Substitutions in a nanobody against a helix-turn-helix protein

The target was a helix-turn-helix protein from Hyphomicrobiales, possibly a single domain of a longer chain.

Target sequence: MKLTQWRLTQIKTLTECAALFGLASARTYQRYETGETRADADLVEVIARRTDGQVTATDMHDTRLDWLKVNRPEKFPEAAE

Starting nanobody: EVQLQASGGGLVQAGGSLRLSCAASGSIGAFRLWAWYRQSPGKERELVAKSYKGKTRYADSVKGRFTISNDAAKNTVDLQMNSLKPEDTAVYYCNAEVLRRVRGILTVDDVWGQGTQVTVSS

Folding the sequences together gives this model.
């Protein structure tokens, strides 16, 4: 499931999730949760472990991809061939 | 833009009760996570109570003594604090996470109120 959905089903605040995933602040955590910032492999692994596998690497990838498609559409040129 | 205003703090004797209230201004949406935090001098801010979709959670130190409740029609969240102890002395902050969908992206506005002082004398 997506990270935002998981967090809300667990009734966790942004501040709680920042602490849970070892991040400096609620704002830093939120950027990963929305996809504004790409979560690197180490953070993706921490999230997967601490959500008991409910938030997967694919979930984090899809979240980032969705954000980019909306906010950085120039990164998705038409197929060249 | 959402703003929060917490009120209802004051001085109370140990064993007494207080009711804090937090009012939201502006459009707050249908999906929100309410929380109360507190901070004592020299300590980190700690979560006291939270509420989402009628489900509530409490810090172990306040279970059975504090009750969080909200009124969607008034856009308020309250904290009823009973059997107060000197260790409950702190500045209390309300927090709301307001879910919005911006251009198809689920976004959270993390809104904080000004603190209200609670002092419990022995």
């Amino acid at each position: 499931m997506k990270l935002t959905q998981w967090r809300l089903t667990q009734i966790k605040t942004l501040t709680e999730c920042a602490a849970l995933f070892g991040l400096a602040s609620a704002r830093t955590y939120q950027r990963y949760e929305t996809g504004e910032t790409r979560a690197d492999a180490d953070l993706v692994e921490v999230i997967a472990r601490r959500t008991d596998g409910q938030v997967t690497a694919t979930d984090m990838h899809d979240t980032r991809l969705d954000w980019l498609k909306v906010n950085r559409p120039e990164k998705f040129p038409e197929a060249a061939e | 833009e959402v703003q929060l205003q917490a009120s209802g703090g004051g001085l109370v004797q140990a064993g007494g009760s207080l009711r804090l209230s937090c009012a939201a201004s502006g459009s707050i949406g249908a999906f929100r996570l309410w929380a109360w935090y507190r901070q004592s001098p020299g300590k980190e801010r700690e979560l006291v109570a939270k509420s989402y979709k009628g489900k509530t959670r409490y810090a172990d130190s306040v279970k059975g003594r504090f009750t969080i409740s909200n009124d969607a029609a008034k856009n308020t969240v309250d904290l009823q604090m009973n059997s107060l102890k000197p260790e409950d002395t702190a500045v209390y902050y309300c927090n709301a996470e307001v879910l919005r969908r911006v251009r198809g992206i689920l976004t959270v506005d993390d809104v904080w109120g000004q603190g209200t002082q609670v002092t419990v004398s022995s």

The site on the target comprised a loop (I11, K12, T13) and helical residues, among them T4, R7, L8, L14, E16, Q30, T34, W67 and V70. Numbering is sequential along each chain, including the nanobody. All structures and binding outcomes were computed, not measured.

In the starting model, the nanobody's CDR1, CDR2 and framework gathered around the target loop. Binder Y37 hydrogen-bonded to target T13, and binder K50 reached both the backbone of target I11 and the charge of E16. CDR3 stretched across target R7, L14 and Q30 and out to V70. Each trial was built on the current lead and compared with it, beginning with this design.

Trial 1, F31→E in CDR1, ranked better and became the current lead. Neither side chain held a steady contact with the target, so the interface offered no explanation for the gain.

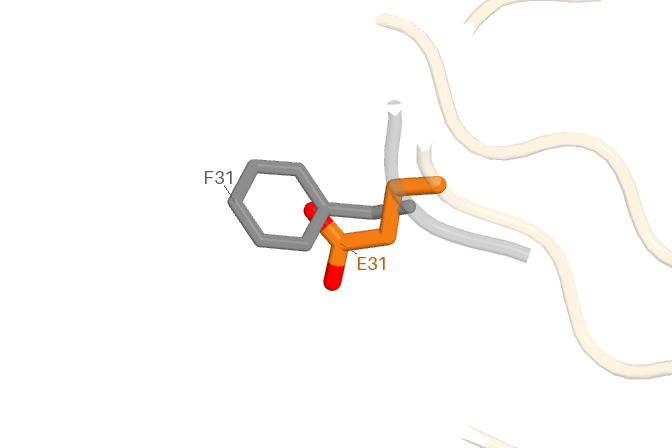
F31→E, with no target residue near enough to draw; close-ups show the old side chain in gray, the new one in orange and target residues in blue. The close-ups each come from a single predicted structure, whose polar contacts are dashed; a bond that most other predictions lack is treated as absent in the text.

Trial 2 made L33→T in CDR1 and scored far below the lead. The leucine had brushed target R7, L8, K12 and T13, whereas the threonine variant could not be placed on the target with confidence. Light as those contacts were, leucine may have filled space that a shorter, more polar side chain left open.

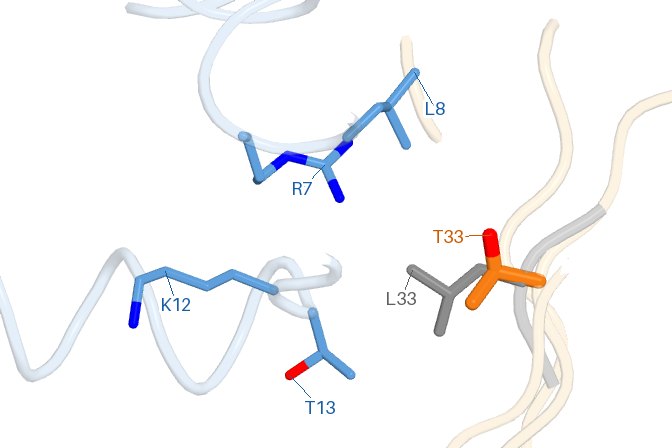
L33→T overlaid on the earlier pose, with target R7, L8, K12 and T13.

In trial 3, A35→H in CDR1 was predicted to bind much more weakly. Alanine had only grazed target T13, and histidine gave no reliable binding model. A rigid, polar ring was probably hard to accommodate so close to the target loop.

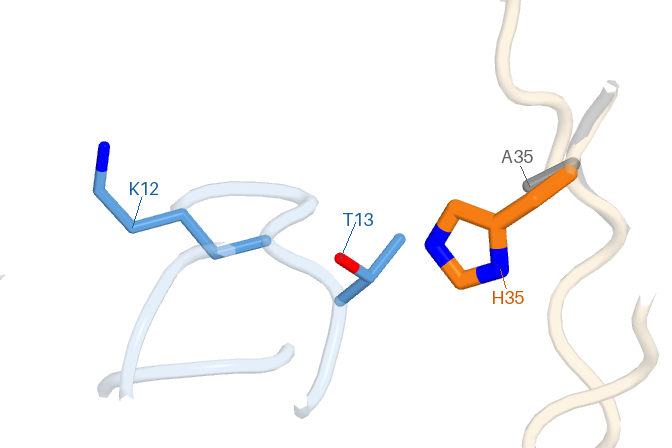
A35→H overlaid on the earlier pose, beside target K12 and T13.

Trial 4, E97→Y in CDR3, ranked far worse. The glutamate had formed a salt bridge with target R7, lain against T13 and L14, and hydrogen-bonded to the L14 backbone. With tyrosine, the placement became uncertain. A bulky neutral ring presumably could not replace a carboxylate serving two polar partners.

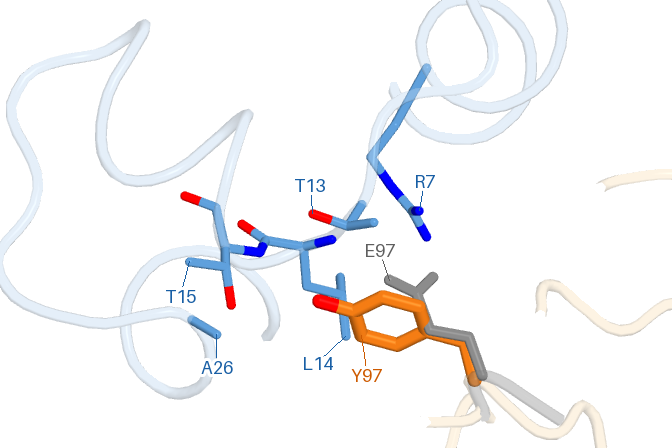
E97→Y overlaid on the earlier pose, among target R7, T13, L14, T15 and A26.

V108→D in CDR3, trial 5, was expected to hurt binding. The aspartate kept valine's backbone hydrogen bond to target Q30 and added a second bond to Q30, a salt bridge with R7 and contact with L14. Binder R57 also settled against target I11. However, the new negative charge sat close to target E33. That repulsion, and the cost of stripping water from a carboxylate, may have outweighed the added contacts.

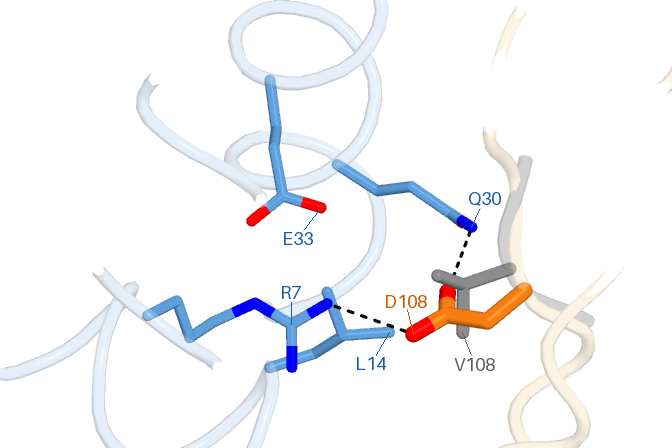
V108→D with target R7, L14, Q30 and E33.

Trial 6 made E97→R, which scored far below the lead. No dependable model of the complex emerged. Reversing the charge removed the partner of target R7 and would, in the earlier arrangement, have brought two arginines together.

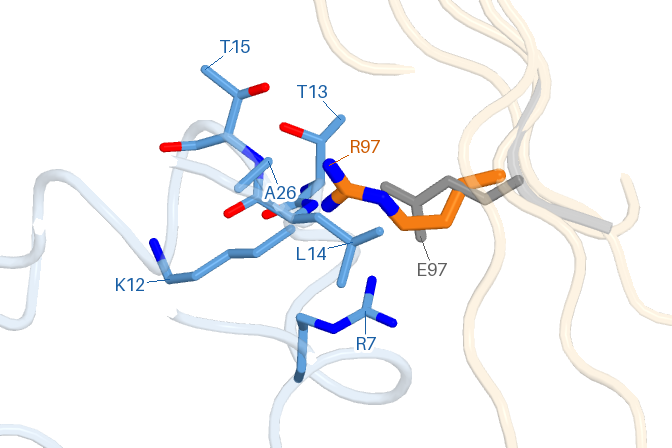
E97→R overlaid on the earlier pose, with target R7, K12, T13, L14, T15 and A26.

With E97→Q in trial 7, the design was predicted to bind far more weakly. Glutamine still lay against target T13 and L14, but the salt bridge to R7 became a hydrogen bond and the bond to the L14 backbone disappeared. Binder L33 and R57 gained contact with target I11, while binder L47 left E16. Since glutamine nearly matches glutamate in shape, all three replacements pointed to the carboxylate itself as the important feature.

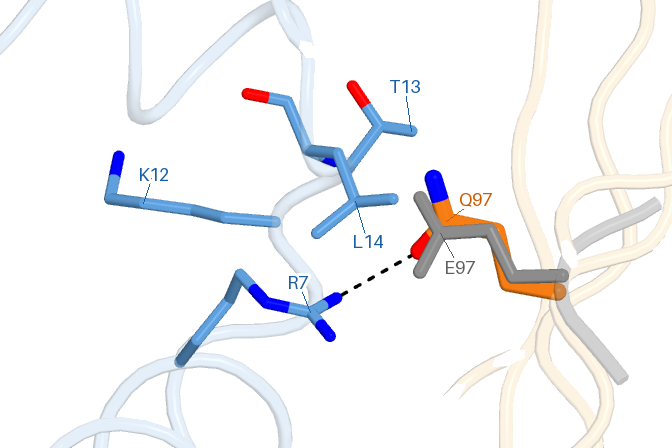
E97→Q with target R7, K12, T13 and L14.

Trial 8, D110→N in CDR3, ranked about level with the lead and was not kept. Both side chains rested on target L14. This acid had no salt bridge to lose, and its charge appeared dispensable.

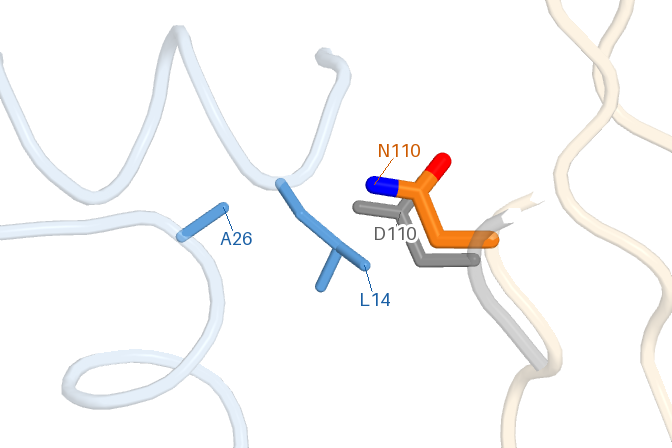
D110→N next to target L14 and A26.

Trial 9 combined K55→R + V108→L + D110→E and ranked worse. In CDR2, R55 kept lysine's contact with target I11 and added a hydrogen bond to the T9 backbone. L108 touched target T34 but lacked valine's backbone bond to Q30, and E110 stayed on L14. Binder L33 and R57 gained contacts with target L8 and I11, respectively, while L47 lost target E16, E97 lost T13 and I105 lost W67. The missing Q30 bond was a plausible cost, though no single substitution could be blamed.

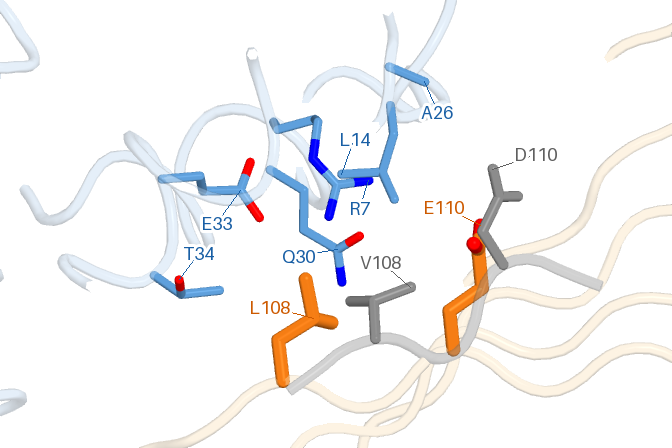
V108→L + D110→E with target R7, L14, A26, Q30, E33 and T34.

In trial 10, Y52→D + R57→I + L99→I scored far below the lead. Previously, Y52 in CDR2 and L99 in CDR3 had both leaned on target L8, and R57 in CDR2 had grazed I11. The nanobody now bound differently in the model, with D52 just reaching target K12, I57 making no lasting contact, and I99 lying on F21, G22 and R50. Losing the nonpolar cover over L8 may have contributed, but the three effects could not be separated.

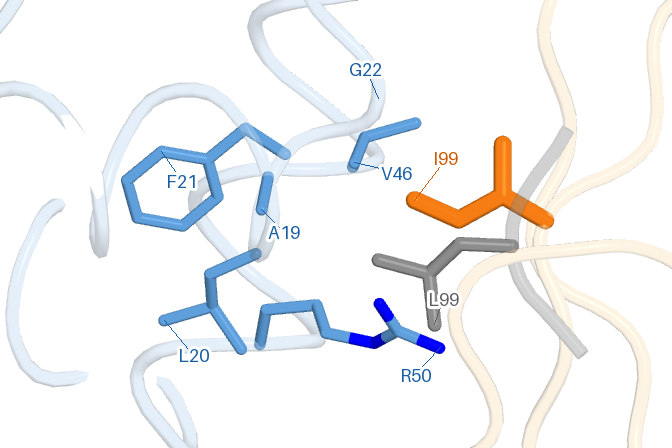
L99→I, with the old binder overlaid on the new pose, near target A19, L20, F21, G22, V46 and R50.

Trial 11, A35→R, was expected to hurt binding badly. The nanobody shifted to another pose, where arginine sat near the like charge of target R49 instead of alanine's place by T13. As with histidine, a large polar side chain seemed a poor fit for the original site.

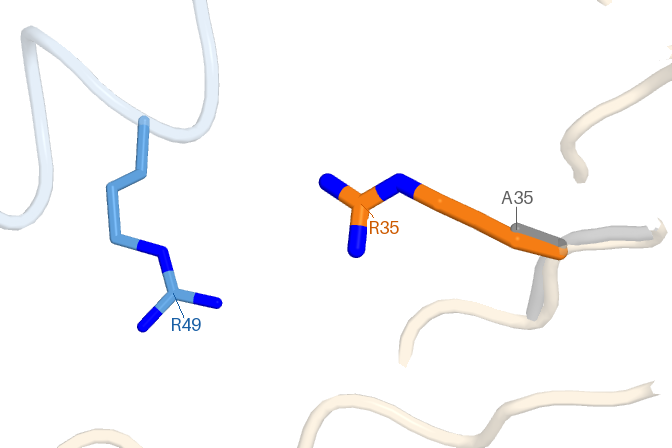
A35→R, with the old binder overlaid on the new pose, near target R49.

K53→R + I105→A + V108→I, trial 12, was predicted to bind more tightly, and all three were carried into the current lead. Position 53 in CDR2 had no steady contact before or after. In CDR3, A105 kept target V70 but gave up W67. I108 preserved the backbone bond to target Q30 and added packing against L14, Q30 and T34. Binder L106 also reached T34, while E97 lost contact with T13. Fuller packing without a charge near target E33 was an attractive explanation, but I108 was never tested alone.

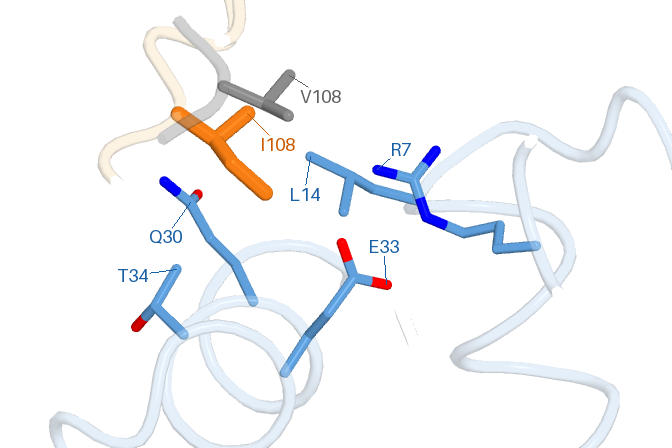
V108→I with target R7, L14, Q30, E33 and T34.

Trial 13 made A35→I + K55→L + D110→E and scored about the same, leaving the lead unchanged. I35 pressed more fully on target T13, while L55 and E110 kept their predecessors' contacts with I11 and L14. Binder E97 regained T13 and I108 reached target E33, but binder Y37 lost its hydrogen bond to T13. Gains and losses may have cancelled. In this combination, at least, position 35 accepted a larger nonpolar residue.

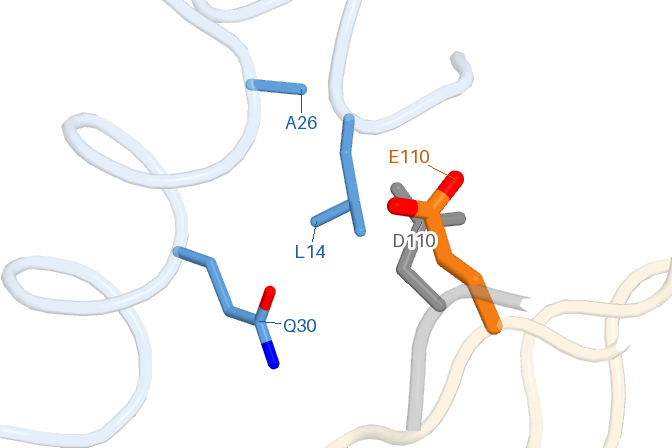
D110→E with target L14, A26 and Q30.

Y52→I in trial 14 ranked on a par with the lead and was not adopted. Isoleucine retained tyrosine's contact with target L8 and added I11, and binder R53 came onto L8 too. An aliphatic side chain apparently served this nonpolar patch as well as an aromatic one.

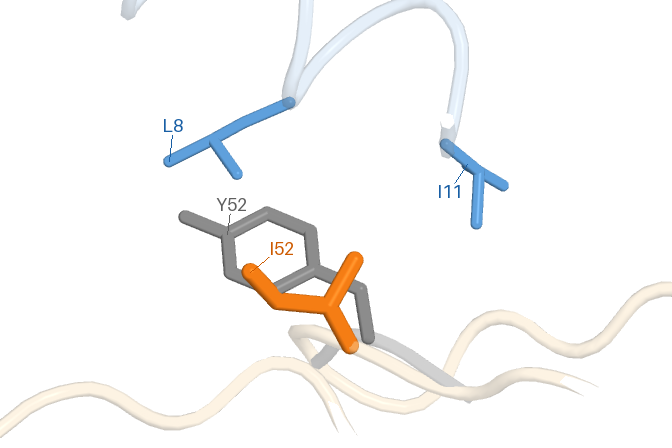
Y52→I against target L8 and I11.

Trial 15, Y52→W + L99→S + A105→L, scored below the lead. W52 extended from target L8 to I11, and L105 spread from V70 to D66 and W67. S99 lost leucine's light contacts with target T4, R7 and L8. Binder R103 gained a hydrogen bond to target N71, but L106 left T34 and I108 lost its packing on L14 and Q30. The group may have traded useful central packing for peripheral contacts.

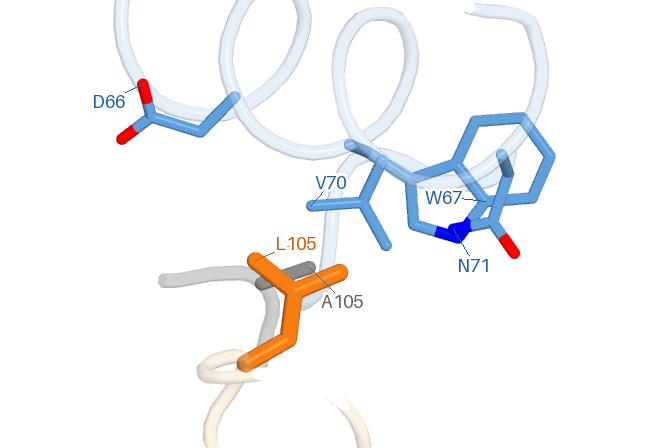
A105→L with target D66, W67, V70 and N71.

In trial 16, V98→I in CDR3 ranked better and became the current lead. Neither residue steadily touched the target. An effect on the shape of CDR3 was possible, but the contacts did not show one.

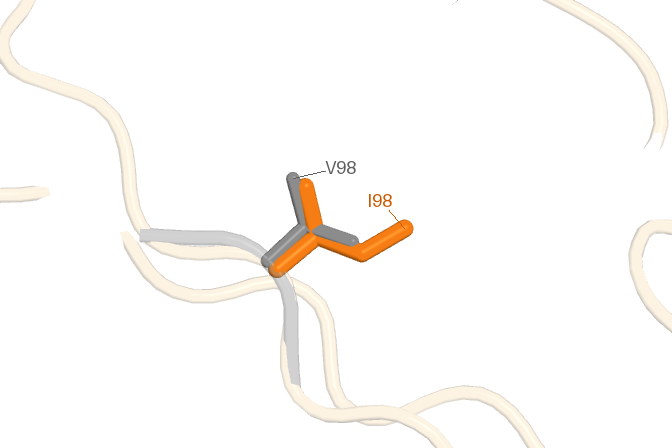
V98→I, with no target residue close enough to draw.

The best design overall carried F31→E + K53→R + V98→I + I105→A + V108→I. It ranked far better than the start, and its interface was modelled with confidence.

Final nanobody: EVQLQASGGGLVQAGGSLRLSCAASGSIGAERLWAWYRQSPGKERELVAKSYRGKTRYADSVKGRFTISNDAAKNTVDLQMNSLKPEDTAVYYCNAEILRRVRGALTIDDVWGQGTQVTVSS

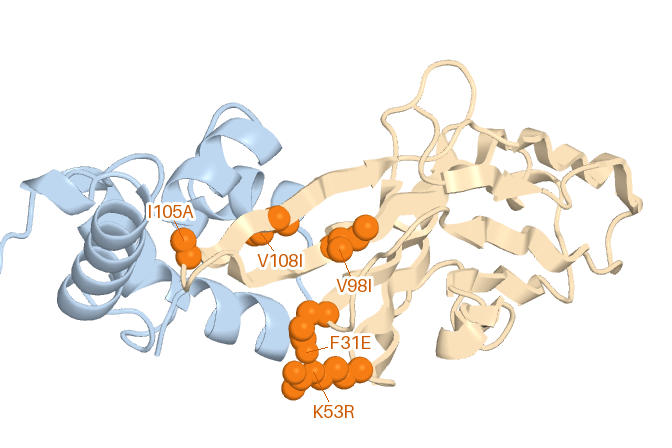
The final complex, with the target in pale blue, the nanobody in pale orange and side chains differing from the start as orange spheres.

For this target, the predictions favored glutamate at binder 97, pairing with target R7 and the L14 backbone, and leucine at 33, beside target L8 and T13. They favored a nonpolar residue at 108 that kept the backbone bond to target Q30, with isoleucine in the best design. Binder 35 suited alanine and tolerated isoleucine in combination, while 52 could cover target L8 with tyrosine or isoleucine. Binder Y37 and K50 supplied polar links to target T13, I11 and E16, though neither was varied. Positions 55 and 110 appeared more permissive. The predictions argued against removing the charge at 97, placing threonine at 33, putting histidine or arginine at 35, or bringing an acid at 108 near target E33. They did not reliably reward extra contacts, and two gains came from positions with no steady target contact.